# Side-chain swaps in a nanobody designed against FliT

The target is the flagellar protein FliT from Thiomicrorhabdus, or possibly one domain of it. The site is a mostly helical surface that includes a short turn between helices. The binder is a 123-residue nanobody (VHH).

Target sequence: MDSLEMIKLQLLSHSKNMLNAAQKKDWDRFAALESSWMTLLQHSVSCYGNQLMKIGEELIKDNQKIQACVASQQKKLLKELDKNTKNISSIKSYLK

Starting nanobody: QVQLVESGGGLVQAGGSLRLSCAASGSVHNFDNFGWYRQAPGKERELVAAIEGDGSTDYADSVKGRFTISRDNAKNTVYLQMNSLKPEDTAVYYCNFKGLQIIDGELETVDYWGKGTPVTVSS

The two are predicted to dock like this:
């Protein structure tokens, strides 16, 4: 397996693992994977350019799905924060 | 960011030749894709020739055998050799860059254009 094919496999595997972690809401695993992602990606694009174009389209699709999972989690947390804020406000109003 | 500067256009008689140049600067890699497009008055911009990172080329049917796209990676320059020119080749010719780049931390497919170089072929 040559260096280009090895890099393609590394990028695709890493991207799929990040997506899987996000879909399973395994945020500790997601953070660990994400911490090295940009370094791997920057190096790969610098070395191989458009030789990565077809897998690049797949990587972009995976990131879009990851973004959706992150946005859904953020929405849940904001709802919980808003609910807790309203409960605090109601308690304060009652206690006057 | 990628900047593209075309040169080499002008007025030429039918049957003549021109060589267009496109100098690329910025975040350009040896394996990036380039293309030449043209737009005649009142028409849509159309692909003329493309050269991919692996060196493979593609040509519009109307220019096959007459035009040749090539690149000089040391100079980050793409060329279009136009032979056996016809009046219907009259157009503004645009250099195009298509590639993968990381912009603000995101992997993106990008599509940059030069300002164009006019070519007029007189009968």
């Amino acid at each position: 397996m040559d260096s280009l094919e090895m890099i393609k496999l590394q990028l695709l595997s890493h991207s799929k693992n990040m997506l899987n972690a996000a879909q399973k809401k395994d945020w500790d695993r997601f953070a660990a994977l994400e911490s090295s992602w940009m370094t791997l990606l920057q190096h790969s694009v610098s070395c191989y350019g458009n030789q990565l174009m077809k897998i690049g389209e797949e990587l972009i699709k995976d990131n879009q799905k990851i973004q959706a999972c992150v946005a859904s989690q953020q929405k849940k947390l904001l709802k919980e924060l808003d609910k807790n804020t309203k409960n605090i406000s109601s308690i304060k109003s009652y206690l006057k | 960011q990628v900047q593209l500067v075309e040169s080499g256009g002008g007025l030429v008689q039918a049957g003549g030749s021109l060589r267009l140049s496109c100098a690329a600067s910025g975040s350009v890699h040896n394996f990036d894709n380039f293309g030449w497009y043209r737009q005649a008055p009142g028409k849509e911009r159309e692909l003329v020739a493309a050269i991919e990172g692996d060196g493979s080329t593609d040509y519009a049917d109307s220019v096959k055998g007459r035009f040749t796209i090539s690149r000089d990676n040391a100079k980050n320059t793409v060329y279009l050799q136009m032979n056996s020119l016809k009046p219907e080749d009259t157009a503004v010719y645009y250099c195009n860059f298509k590639g993968l780049q990381i912009i603000d931390g995101e992997l993106e497919t990008v599509d940059y254009w030069g300002k164009g170089t006019p070519v007029t072929v007189s009968s």

Residues are numbered sequentially along each chain, without an antibody numbering scheme. All structures and effects on binding described here are computational predictions, not measurements. Each mutant is made from, and compared with, the parent sequence, meaning the best design up to that point. Swaps are always in the binder.

## 1. G99->L, E106->Q, L107->Y

All three swaps lie in CDR3. G99 grazes target N50 and M53, E106 hydrogen-bonds to target N63, and L107 rests against target L41, L59 and I60. The mutant is predicted to weaken binding severely and has no reliable bound structure. A large, partly polar tyrosine may suit that aliphatic patch poorly, although the other swaps could also be responsible.

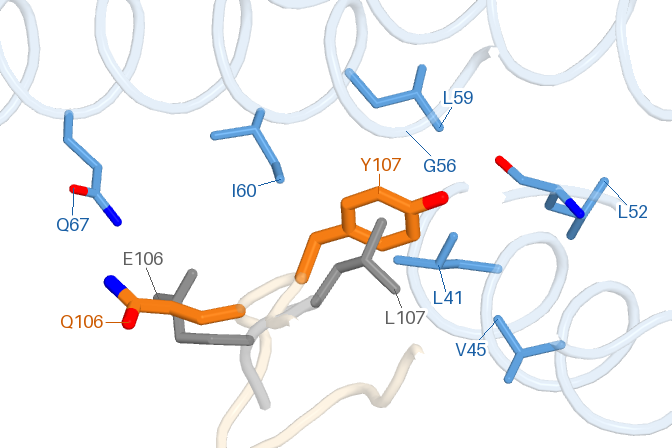
L107->Y and E106->Q near target L41, L59, I60 and Q67, with old side chains in gray, new ones in orange and target residues in blue. In every panel, a dashed line is a polar contact in that particular model; some don't hold up in repeat predictions, and the text doesn't count them.

## 2. G99->N, L100->W, L107->V

Besides G99 and L107, this mutant alters CDR3 residue L100, which lies against target L52, M53 and G56 and forms a backbone hydrogen bond to target N50. The combination is expected to reduce affinity sharply, and its placement is uncertain. Tryptophan may crowd one hydrophobic contact while valine underfills another.

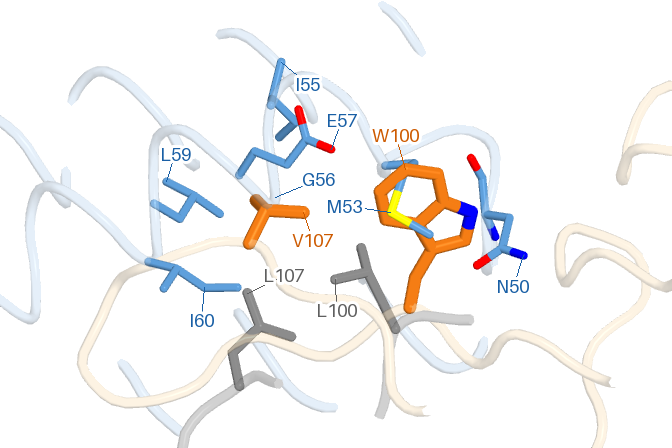
L100->W and L107->V, overlaid on the parent's pose, near target N50, M53, G56, L59 and I60.

## 3. N33->D

N33, in CDR1, sits against target N50. The swap is predicted to leave binding essentially unchanged, and the parent sequence stays. Aspartate only brushes N50, which suggests that the original contact contributes little.

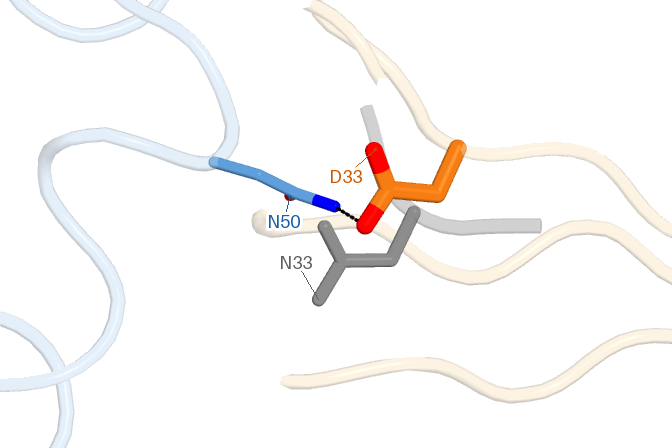
N33->D beside target N50.

## 4. F31->H, D32->H, T109->W

In CDR1, F31 contacts target Y48 and Q51, while D32 skims target G49 and N50. T109, in CDR3, scarcely reaches target M53 and I60. Together the swaps are predicted to impair binding greatly. No dependable complex emerges, so the effect of the histidines cannot be separated from that of the bulky tryptophan.

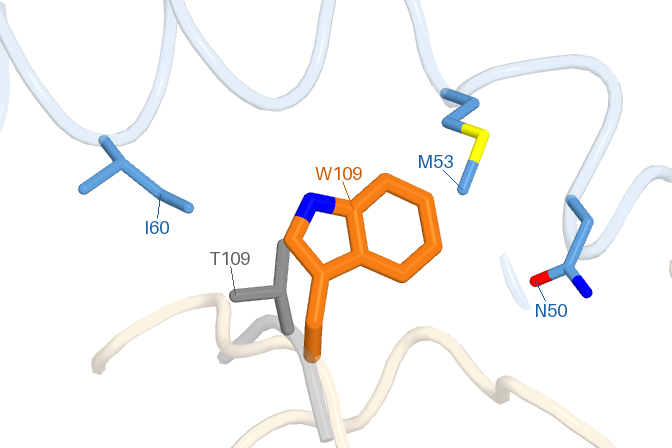
T109->W with target N50, M53 and I60.

## 5. I102->Y, G105->W, E106->Y

Three CDR3 positions become aromatic. I102 nestles against target M38, L41 and Q42, G105 grazes target M38, and E106 hydrogen-bonds to target N63. The mutant is predicted to weaken binding, and its orientation is unresolved. So many large rings may be hard to accommodate in one short stretch of loop.

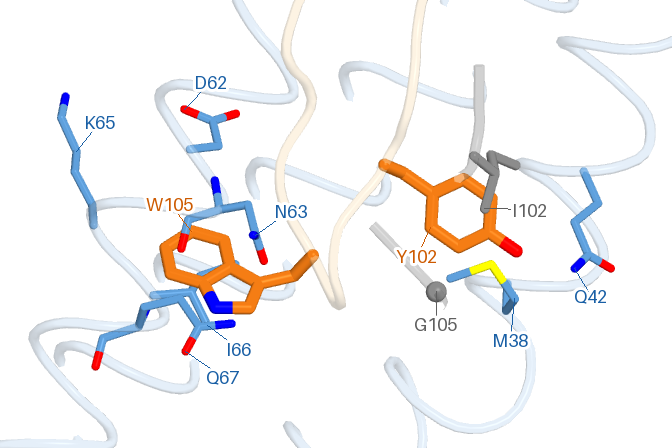
G105->W and I102->Y, overlaid on the parent's pose, near target M38, Q42, N63 and Q67.

## 6. D32->E, I102->V, L107->G

D32, at the margin of target G49 and N50, grows longer. I102 and L107, which flank target L41 and between them also cover M38, Q42, L59 and I60, both shrink. Affinity is expected to fall steeply, and no convincing binding mode is found. The loss of nonpolar surface from CDR3 is a plausible cause.

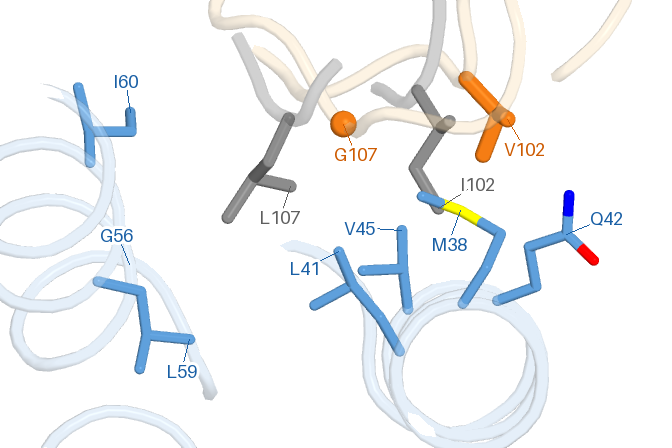
I102->V and L107->G, overlaid on the parent's pose, near target M38, L41, Q42, L59 and I60.

## 7. N33->D, G105->K, T109->I

N33 contacts target N50, G105 grazes target M38, and T109 scarcely reaches target M53 and I60. This mutant is predicted to strengthen binding and becomes the parent sequence.

I109 now packs against M53 and I60, whereas D33 and K105 remain peripheral. Binder L107 gains contact with target G56, and binder H29 leaves target S46. Isoleucine keeps threonine's branched shape but replaces its hydroxyl with hydrocarbon, which should suit these nonpolar neighbors. That is an appealing explanation, particularly as N33->D was neutral alone, but no mutant isolates it.

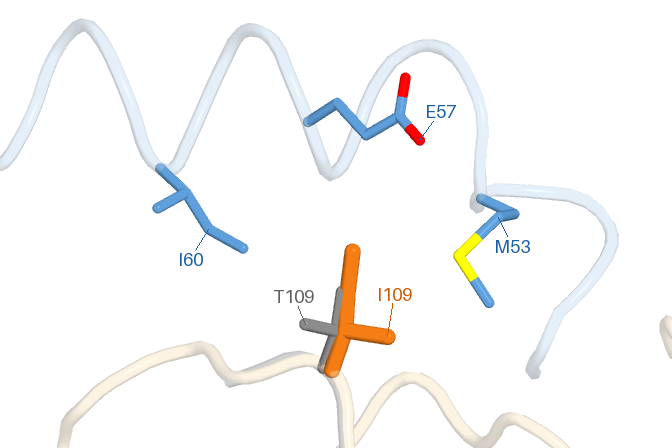
T109->I with target M53, E57 and I60.

## 8. F31->N

In the new parent sequence, F31 leans on target Q51. Replacing it has no appreciable predicted effect on binding, and the swap is not kept. N31 hydrogen-bonds to the backbone of target C47 and contacts target Y48. Binder D33 gains a hydrogen bond to target N50 as binder D32 withdraws from it, and binder I109 reaches target E57. Polar contacts appear to compensate for the missing ring.

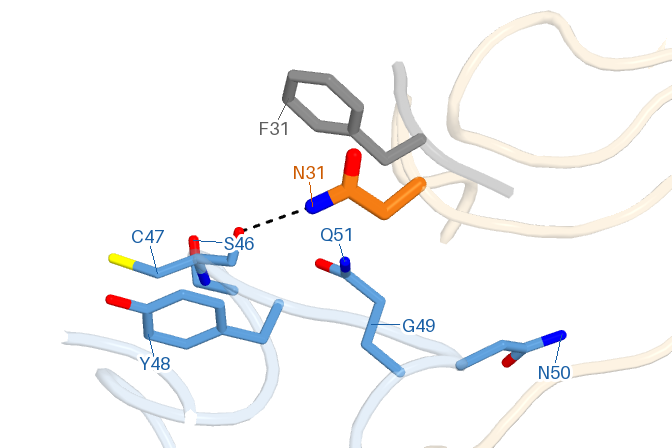
F31->N near target C47, Y48 and Q51, with the old binder overlaid on the new pose.

## 9. D32->N, D33->Y, I109->W

D32 contacts target N50, D33 brushes target N50 and M53, and I109 packs against target M53 and I60. The swaps are predicted to impair binding severely, leaving no trustworthy complex. As in mutant 4, tryptophan at 109 may be too large, but both mutants also alter CDR1.

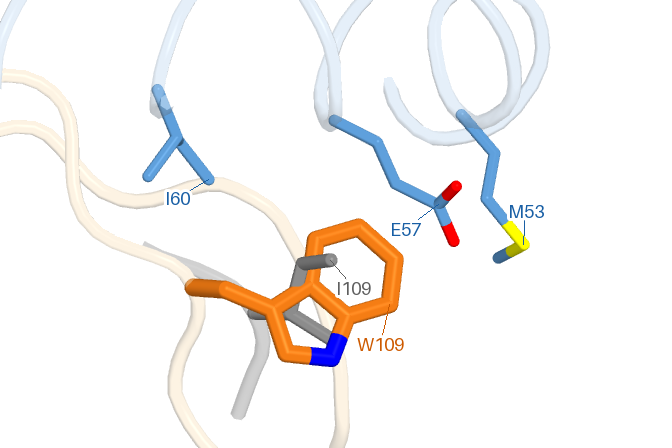
I109->W with target M53, E57 and I60.

## 10. L100->F

L100 lies against target L52, M53 and G56, with a backbone hydrogen bond to target N50. This single swap is expected to reduce affinity drastically, and the binder can no longer be placed with confidence. Since phenylalanine is also hydrophobic, shape is the likely problem: a rigid ring may not fit where leucine does.

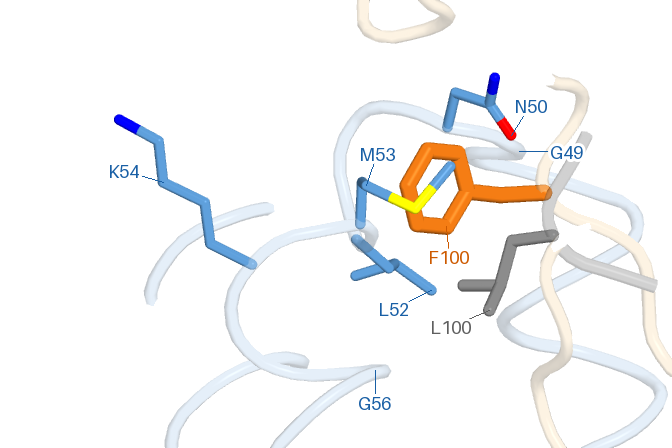
L100->F, overlaid on the parent's pose, near target N50, L52, M53 and G56.

## 11. G99->P, K105->G, I109->E

G99 skims target N50 and M53, K105 grazes target M38, and I109 covers target M53 and I60. The mutant is predicted to weaken binding greatly and has no well-defined pose. Glutamate would put a negative charge on a nonpolar patch near target E57, and proline could distort the backbone between binder K98 and L100, both of which bond to target N50. Either could contribute.

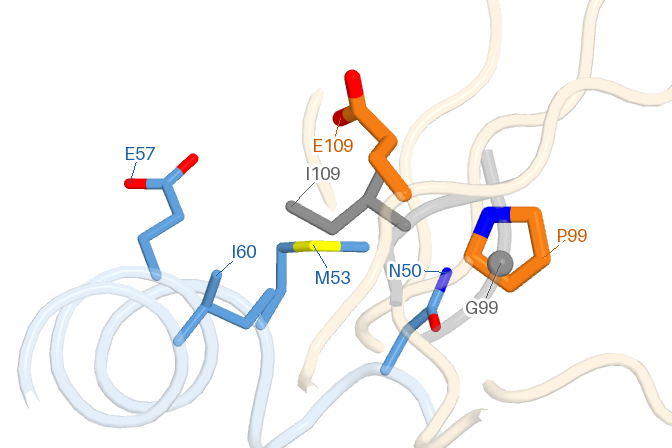
I109->E and G99->P, overlaid on the parent's pose, near target N50, M53, E57 and I60.

## 12. G53->Y

Binder G53, in CDR2, makes no consistent contact with the target. Tyrosine here is predicted to improve binding, and the mutant becomes the parent sequence.

The ring lies against target N50 and Q51. Binder F31 gains contact with target Y48 and a backbone-to-backbone hydrogen bond with N50. Binder D33 also hydrogen-bonds to N50, while D32 loses its contact there. Tyrosine probably fills vacant space, offering a flat surface to the target's amide side chains without displacing an existing anchor.

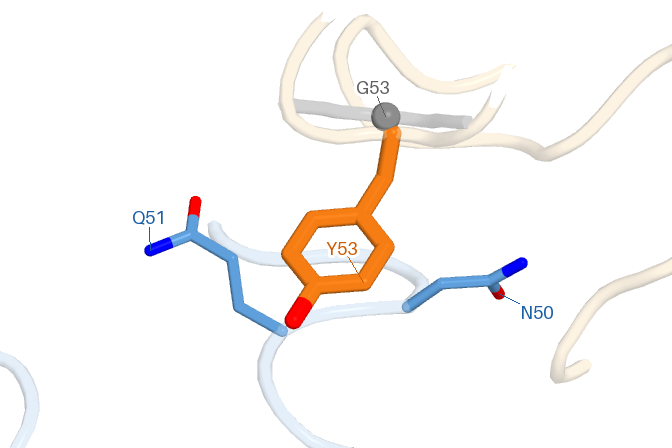
G53->Y beside target N50 and Q51, with the old binder overlaid on the new pose.

## 13. L100->I

L100, which contacts target L52, M53 and G56 and bonds to N50, is exchanged for its isomer. The swap is predicted to impair binding. Isoleucine retains the backbone hydrogen bond and the contacts with L52 and M53, but loses G56. Branching closer to the backbone may fit less well, consistent with the shape preference suggested by mutant 10.

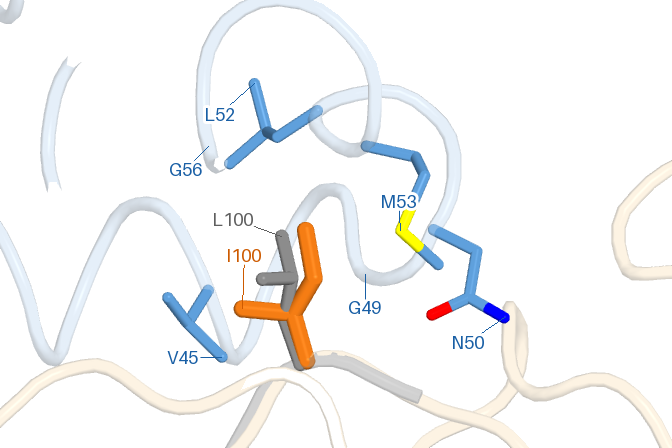
L100->I with target N50, L52, M53 and G56.

## 14. I102->E, E108->Q, I109->M

Within CDR3, I102 now contacts target M38, L41, Q42 and V45. E108 skims target I60, and I109 packs against target M53 and I60. These swaps are expected to reduce affinity substantially, and no credible complex results. Burying a carboxylate at 102 against a largely nonpolar surface seems the likeliest cost, though it is not tested alone.

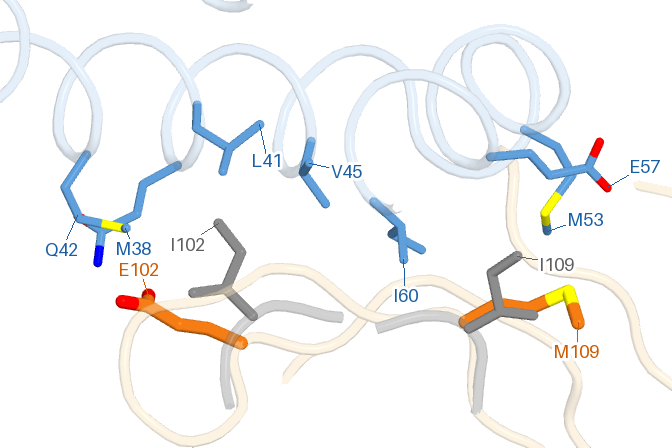
I109->M and I102->E, overlaid on the parent's pose, near target M38, L41, V45, M53 and I60.

## 15. I102->F

Here only I102 changes, at its seat on target M38, L41, Q42 and V45. Phenylalanine is predicted to weaken binding. It keeps M38, L41 and Q42 but loses V45, suggesting that a flat ring follows this helical surface less closely than a branched chain.

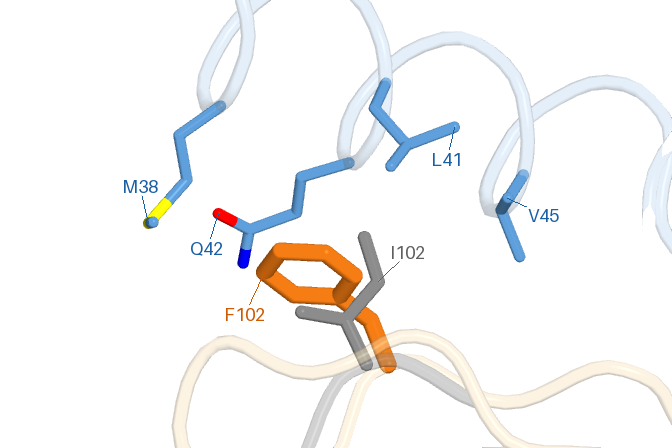
I102->F with target M38, L41, Q42 and V45.

## 16. F31->N, F34->V, G99->I

F31 contacts target Y48, G49 and Q51 and shares a backbone hydrogen bond with target N50. F34, also in CDR1, has no lasting target contact, and G99 skims target N50 and M53. The combination is expected to enhance affinity and becomes the parent sequence.

N31 hydrogen-bonds to the backbone of target Y48, V34 stays off the target, and I99 only brushes N50. Binder K98 gains contact with target M53, while binder D33 loses its hydrogen bond to N50. These contacts do not clearly explain the gain. F31->N was neutral in an earlier parent, so V34 and I99 may help by shaping the loops. Glycine at 99 is evidently not essential, despite mutants 1, 2 and 11.

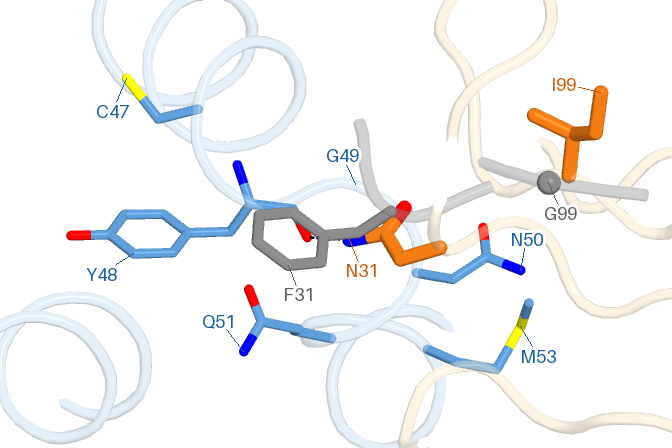
F31->N and G99->I near target Y48, N50, Q51 and M53.

## 17. D33->T, L100->F, K105->L

D33 brushes target N50 and M53, and K105 grazes target M38. L100 contacts target L52 and M53 and retains its backbone bond to N50. The mutant is predicted to impair binding severely and lacks a reliable pose. L100->F had a similar effect alone, so it may be sufficient here.

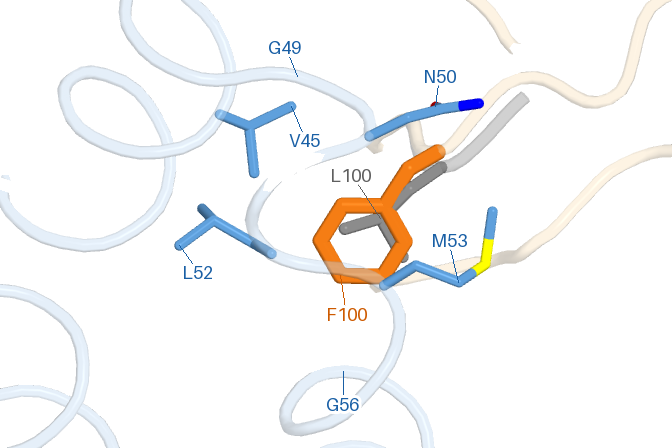
L100->F with target N50, L52, M53 and G56.

## Final design and preferences of the target

Mutant 16 is the best design overall. It carries F31->N, N33->D, F34->V, G53->Y, G99->I, G105->K and T109->I. Its interface is modelled with confidence, and it is predicted to bind far more strongly than the starting nanobody.

Final nanobody: QVQLVESGGGLVQAGGSLRLSCAASGSVHNNDDVGWYRQAPGKERELVAAIEYDGSTDYADSVKGRFTISRDNAKNTVYLQMNSLKPEDTAVYYCNFKILQIIDKELEIVDYWGKGTPVTVSS

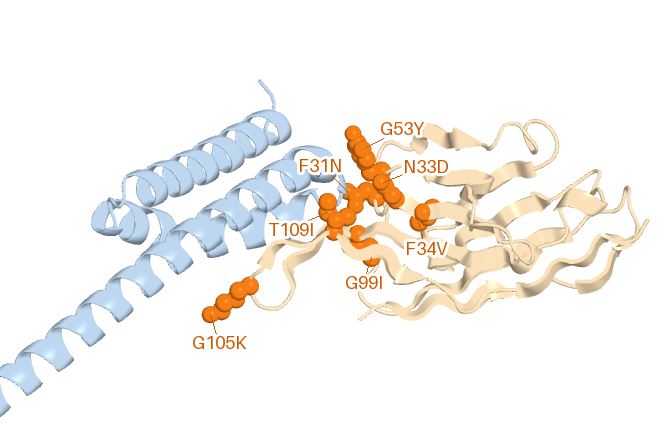
The final complex, with the target in pale blue, the binder in pale orange and side chains that differ from the start as orange spheres.

The predictions favor a CDR3 that lays medium-sized aliphatic side chains on the target's helices. Binder L100 covers target L52 and M53, and binder I102 covers target M38, L41, Q42 and V45. Single swaps show that both are sensitive to shape. Binder L107 covers target L41, G56, L59 and I60, and binder I109 covers target M53, E57 and I60, although evidence for these two comes only from combined swaps.

Around the target's turn, the predictions favor hydrogen bonds and an added ring. Binder K98 and L100 make backbone hydrogen bonds to target N50, and tyrosine at binder position 53 lies against target N50 and Q51. Binder position 31 accepts phenylalanine or an asparagine that bonds to the target backbone. At the other end of the site, binder E106 provides a polar contact, with target N63 initially and Q67 in the final design.

The clearest swaps to avoid are phenylalanine at 100 or 102 and isoleucine at 100. Less certainly, the predictions disfavor shrinking 102 or 107, placing acidic residues at 102 or 109, and putting large aromatics at 107 or 109. Aromatic bulk appears most useful where it fills empty space beside the interface, with the existing aliphatic anchors left intact.